# Mutating a helical minibinder against a ribonuclease P protein

An arginine sits on a loop of the target, flanked by a second arginine and a phenylalanine. Like any arginine, it offers both a positively charged tip and a long stem that other side chains can lie against. The target is the ribonuclease P protein component from Lentisphaerota, and the binder is a 66-residue minibinder that meets it with two helices.

Target sequence: MGRDPVQFGKATLKKEEKLCLHSEFDYVRCSGREFPGRLMLMVVAESPNPSGGIPRFGVICSRRFSGKAVIRNRARRLIKESFRLIKNNIRPCNVLFITRKALLGKKLLDVQKEMMYLLAKANFWIKND

Starting binder: MSREEREERRLFYEDIVMDLLQIYDAIYGILERLEGRGDESRVTRELRRLKARVVRLMMEAVAASQ

A model of the two together, with the target as the first chain:
Amino acid sequence: MGRDPVQFGKATLKKEEKLCLHSEFDYVRCSGREFPGRLMLMVVAESPNPSGGIPRFGVICSRRFSGKAVIRNRARRLIKESFRLIKNNIRPCNVLFITRKALLGKKLLDVQKEMMYLLAKANFWIKND
Amino acid sequence: MSREEREERRLFYEDIVMDLLQIYDAIYGILERLEGRGDESRVTRELRRLKARVVRLMMEAVAASQ
């Protein structure tokens, strides 16, 4: 049994928290800023929703990461689970994560720690008092 | 577009995204060395512009993959 990941509050992941539409990805293209990490590249933009919105994410994990679909799906799940566990500490945004090969073999906590670091560096992390 | 065609399009553009990410990383590494030495030459500025263009192309490929 591996170590349990750090969970910041209670969280569920809803469909609207995933980037789905071409226009949503295009907005990140036009307005986003990139933040390179060791395990992933993060590209983040302010939420286009003027009433605040919610943090929303997307994941890119290409065949260049791994030719094996099972391995790519695990990487996507690690990003999804990391986001789910920390989303209550994220300001409204549209954020994209692109997996790097260094993520291969990493555990949920490793991915979560870098995700938190990148979001804080981008000024999208909400600290609890 | 069929389900199979959409999946093939997604895989194609996602591979391009990763190829562009590798180019981004190469430029980033060169810039880290130049900026670490305090270089403010035209070459350094041009590499910053090139890096920004690679990011834009990468995001275009992301959008096309969807």

Every structure here, and every gain, loss or tie, is computed rather than measured. Each design is made from, and compared with, the best one so far, called the parent. Mutations always refer to the binder.

## V62E

With V62E, predicted binding is far weaker. The valine, on helix 2, rests against target F25, I60 and L96, and the glutamate version cannot be placed reliably on the target. A charge probably suits this hydrophobic patch poorly, and V62 stays.

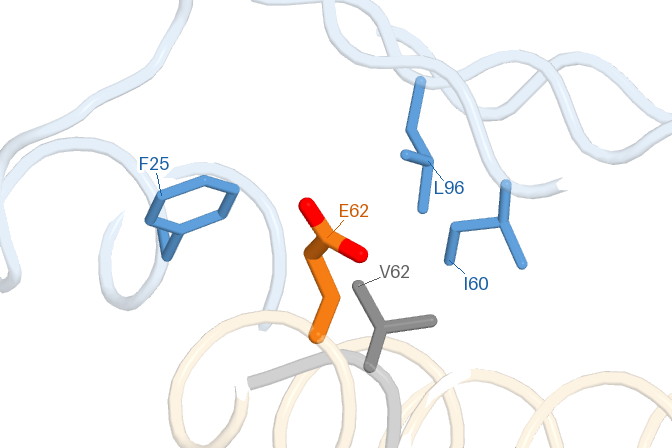
V62E beside target F25, I60 and L96, with the old side chain in gray, the new one in orange and target residues in blue. The close-ups each come from a single predicted structure, whose polar contacts are dashed; the text counts only contacts that most of the models share.

## L11E + D19E

L11E + D19E comes out ahead in the prediction. On helix 1, E11 keeps the leucine's contact with target R63 and adds a salt bridge. E19 retains the salt bridge to target R64 and, being longer than aspartate, also lies against it. Either mutation could be responsible, and both enter the new parent.

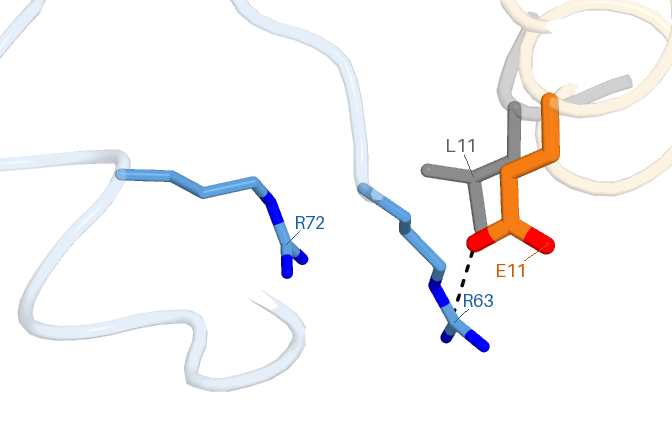
L11E with target R63 and R72.

## E11L + E19M

Computed binding goes down with E11L + E19M. The uncharged side chains still touch target R63 and R64, but their salt bridges vanish, as does the one from binder D15 to R64. Losing so much charge pairing at once may explain the drop. The glutamates remain.

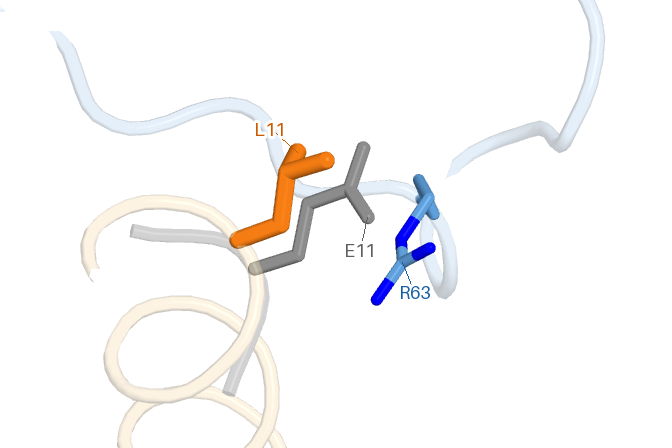
E11L next to target R63.

## M18W + V55F

M18W + V55F is superior by the score. On helix 1, methionine reaches target S62 and R64, while the broad tryptophan ring extends to F65, R100 and K101 too. On helix 2, F55 keeps the valine's contact with target E34 and adds V43. Both rings plausibly cover surface that was left open, and the pair carries forward.

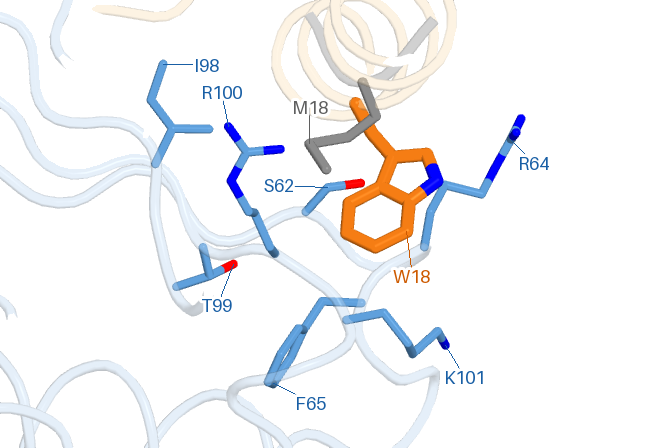
M18W among target S62, R64, F65, R100 and K101.

## V17Q + Y24N

Predicted binding is weaker for V17Q + Y24N, both on helix 1. V17 sits against target I98, whereas the polar glutamine only grazes I60, S62 and I98. N24 still hydrogen-bonds to target E34 but lacks the tyrosine's packing against it. Looser packing at either site could be the cause, and neither mutation is kept.

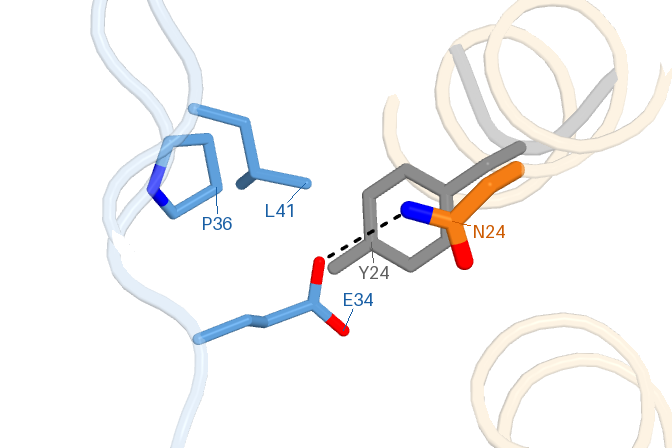
Y24N near target E34, P36 and L41.

## E60W + Q66T

E60W + Q66T leaves computed binding about level. On helix 2, tryptophan leans on target R29 as the glutamate does. At the binder's tail, T66 keeps the contact with target F25 and adds a hydrogen bond to H22, with no evident net benefit. The parent stands.

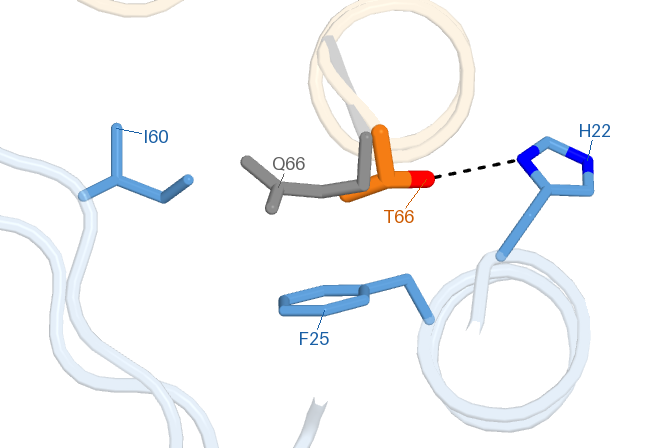
Q66T with target H22, F25 and I60.

## Y24F + M58H

Y24F + M58H comes out far behind in the prediction, and no trustworthy bound structure emerges. Phenylalanine lacks the hydroxyl with which Y24 can hydrogen-bond to target E34. Histidine puts a polar ring on helix 2 where M58 meets target L41. Either change might upset the interface, and both are dropped.

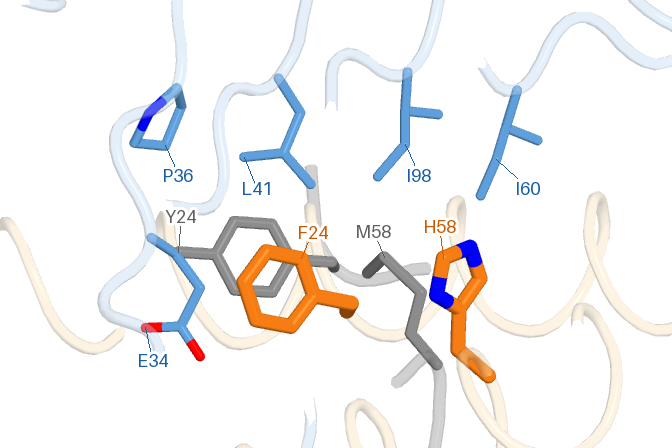
Y24F + M58H with target E34, P36, L41, I60 and I98.

## L21F + Q66F

By the score, L21F + Q66F is inferior. On helix 1, F21 adds target I98 to the leucine's contacts with L41 and R100. At the tail, F66 reaches target H22 and I60 as well as F25. These added contacts do not explain the decline, and the parent is retained.

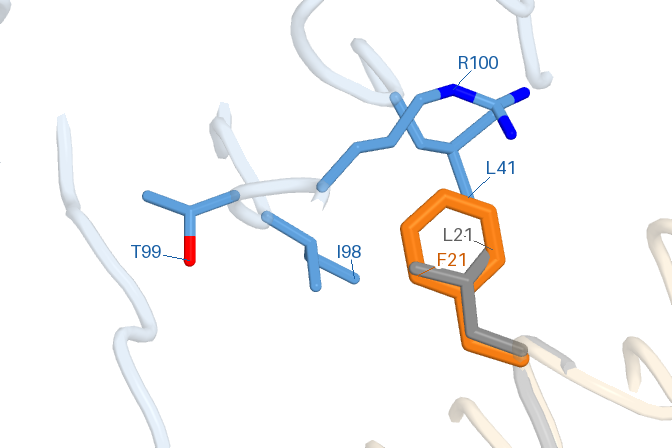
L21F among target L41, I98, T99 and R100.

## W18A + F55Y

Computed binding goes down sharply with W18A + F55Y. Alanine keeps only target R64, giving up S62, F65, R100 and K101. Y55 still touches target E34 but loses V43. Both positions shed packing, which probably accounts for the fall, so W18 and F55 stay.

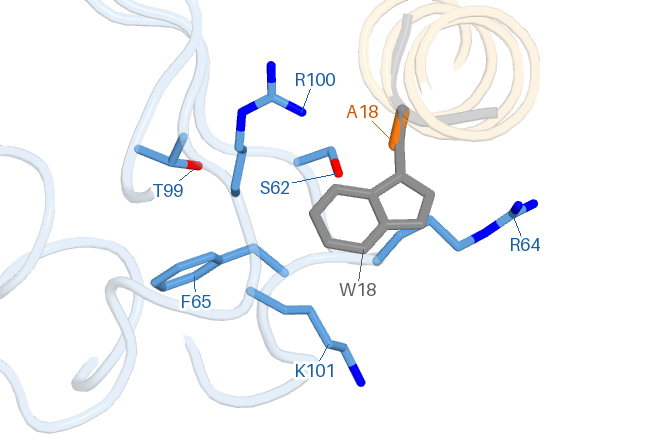
W18A facing target S62, R64, F65, R100 and K101.

## E19Y + Q66M

E19Y + Q66M roughly ties with the parent in the prediction and is not adopted. Y19 trades the salt bridge to target R64 for packing, while binder D15 picks up a bridge to that arginine, perhaps compensating. M66 touches target F25 just as glutamine does.

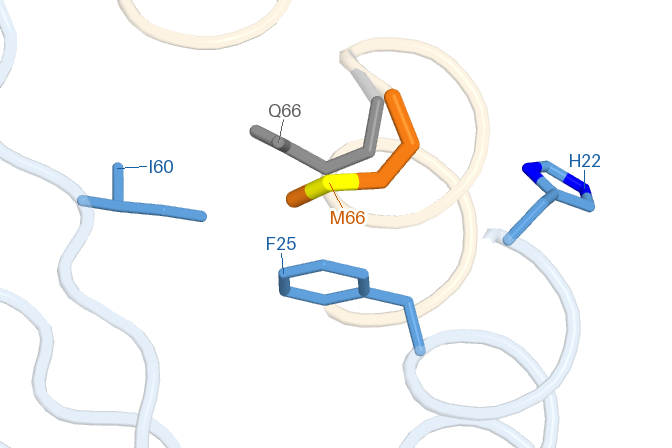
Q66M beside target H22, F25 and I60.

## E11R + D15T

Predicted binding hardly moves with E11R + D15T. R11 still lies against target R63, but like charges replace the salt bridge. Also on helix 1, T15 stays against target R64 while losing the aspartate's bridge to R63 and hydrogen bond to S62. These polar links appear dispensable in this parent, which continues unchanged.

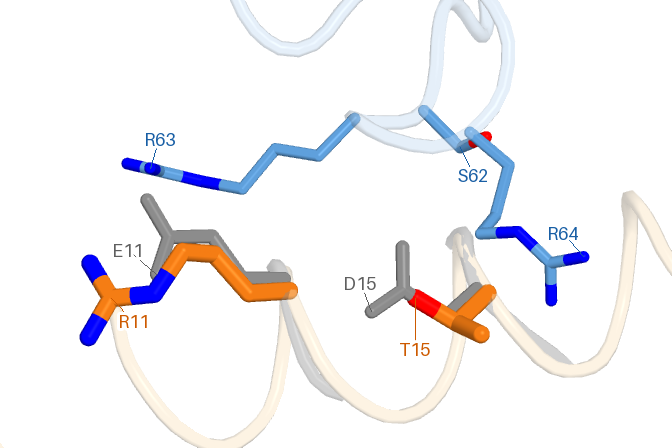
E11R + D15T along target S62, R63 and R64.

## E19Y + F55H

E19Y + F55H is far inferior by the score and is discarded. Y19 again swaps its salt bridge for packing on target R64. H55 keeps target E34 and V43 and adds a hydrogen bond to E34, while binder A63 loses its backbone hydrogen bond to target H22. Since E19Y is tolerated alongside Q66M, suspicion falls on F55H. Its polar ring may suit V43 poorly, though its own contacts show no clear defect.

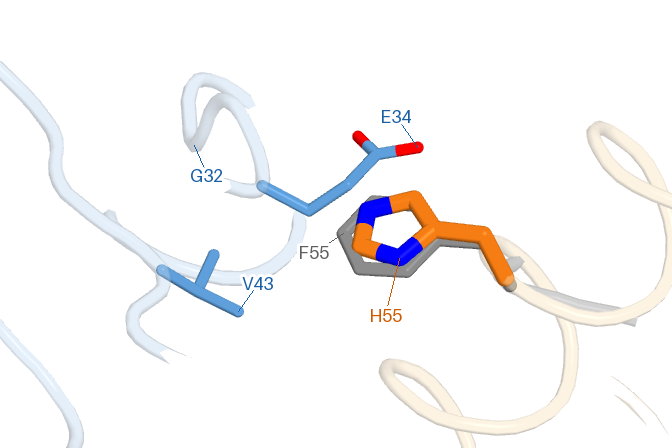
F55H with target G32, E34 and V43.

## V62D

V62D makes predicted binding much weaker. Aspartate still touches target I60 and forms a salt bridge with R29, but loses L96, and binder E14 loses contact with target I60 and S62. As with glutamate, the likely problem is a charge on a hydrophobic patch, which even a new salt bridge does not offset. Valine remains.

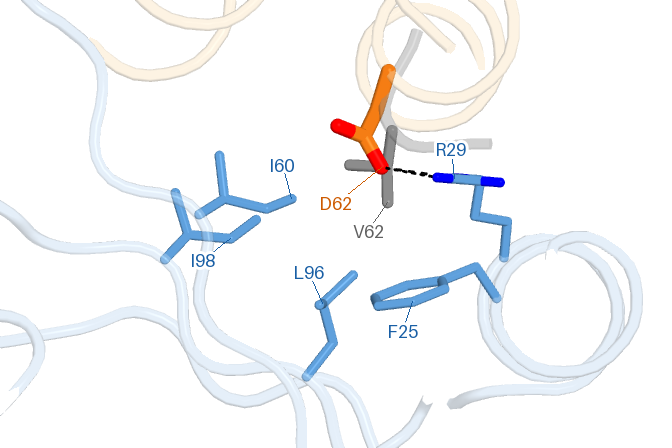
V62D amid target F25, R29, I60, L96 and I98.

## D25Y

Computed binding goes up with D25Y. On helix 1, the aspartate forms a salt bridge with target R100. Tyrosine instead lies against R100 and P36 and hydrogen-bonds to the target backbone at G37. A ring with a polar tip seems to fit here better than a simple opposite charge, and this design becomes the parent.

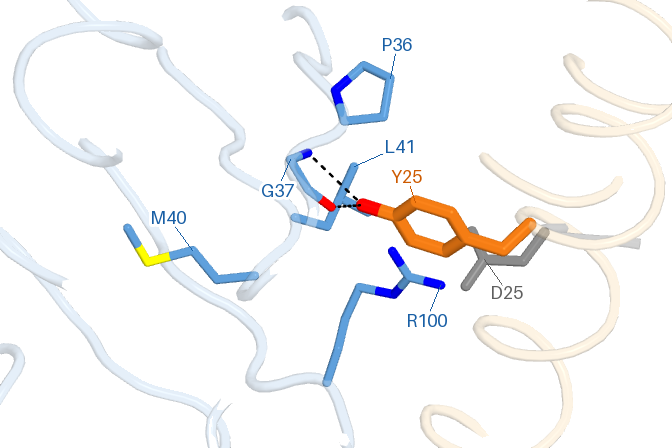
D25Y near target P36, G37 and R100.

## Q66I

Q66I is about even by the score. Isoleucine keeps target F25 and gains packing and a backbone hydrogen bond with H22, but binder A63 loses its own bond to H22. This looks like an exchange of similar contacts, and Q66 stays.

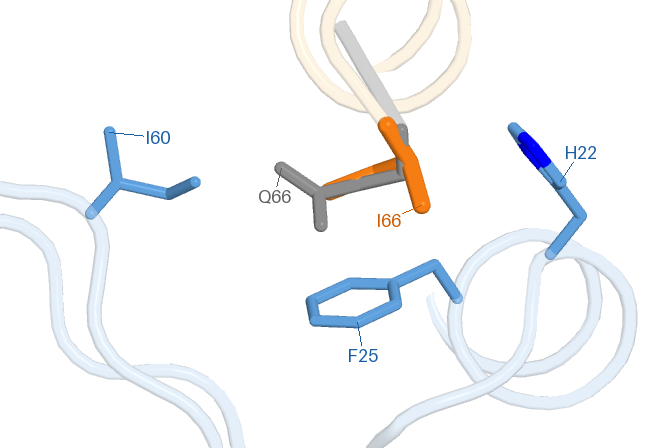
Q66I against target H22, F25 and I60.

## W18Q + Q66I

W18Q + Q66I comes out behind in the prediction. Q18 touches only target R64, losing S62, F65 and K101, while I66 again meets target H22 and F25. Because Q66I alone is neutral, the loss points to W18Q, probably through the missing ring surface. Neither mutation is kept.

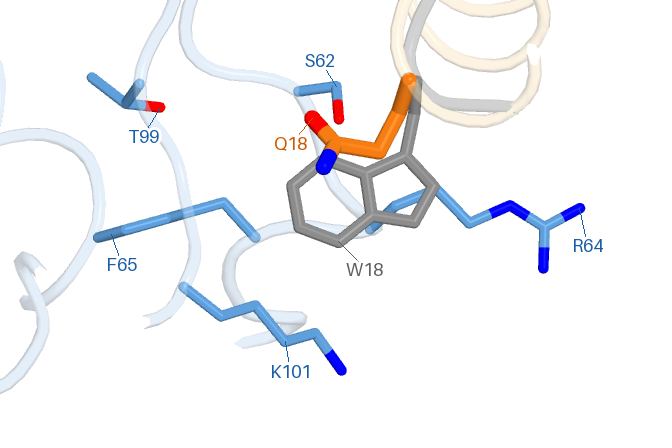
W18Q with target S62, R64, F65 and K101.

## E14L + E19D

With E14L + E19D, predicted binding is essentially unchanged. On helix 1, L14 covers target I60 and S62 as the glutamate does, and D19 preserves the salt bridge to target R64. The new side chains appear to do the same jobs, and the parent holds.

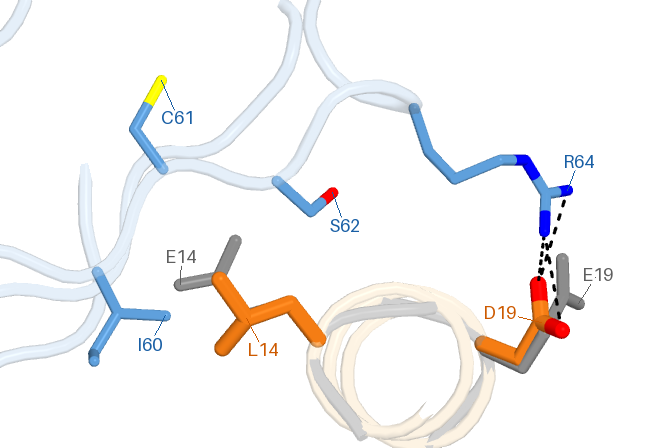
E14L + E19D beside target I60, C61, S62 and R64.

## The final design: L11E + M18W + D19E + D25Y + V55F

The best design overall carries these five mutations, and its predicted binding is far stronger than the starting binder's, with a confidently modelled interface.

Final sequence: MSREEREERREFYEDIVWELLQIYYAIYGILERLEGRGDESRVTRELRRLKARVFRLMMEAVAASQ

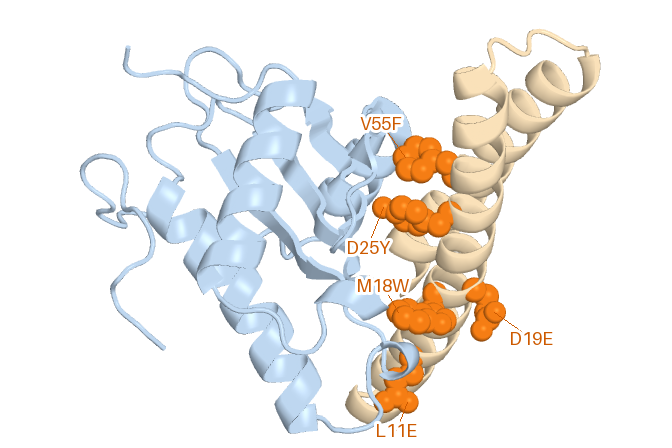
The final complex, with the target in pale blue, the binder in pale orange and side chains that differ from the start as orange spheres.

## What this target wants from a binder

The predictions favor aromatic rings at particular sites. The clearest cases are binder W18, spread over target S62, R64, F65 and K101, and binder Y25, which combines packing with a hydrogen bond to the target backbone. Phenylalanine at binder position 55 also looks preferable to more polar rings, though it is only ever changed with a partner.

Binder position 62 favors hydrophobic valine against target I60 and L96, and acids there are best avoided. Paired mutations suggest, less firmly, keeping binder V17, L21 and M58 against the target's hydrophobic strand residues, and Y24 against target E34.

Acids at binder positions 11, 15 and 19 complement target R63 and R64. Some of their salt bridges can go without a predicted cost, but the design that removes the acids at both 11 and 19 falls behind. Binder positions 14 and 60 tolerate the replacements tried, and 66 accepts several. Extra contacts alone do not assure stronger predicted binding, so the safer course is to preserve the hydrophobic packing and avoid shrinking W18.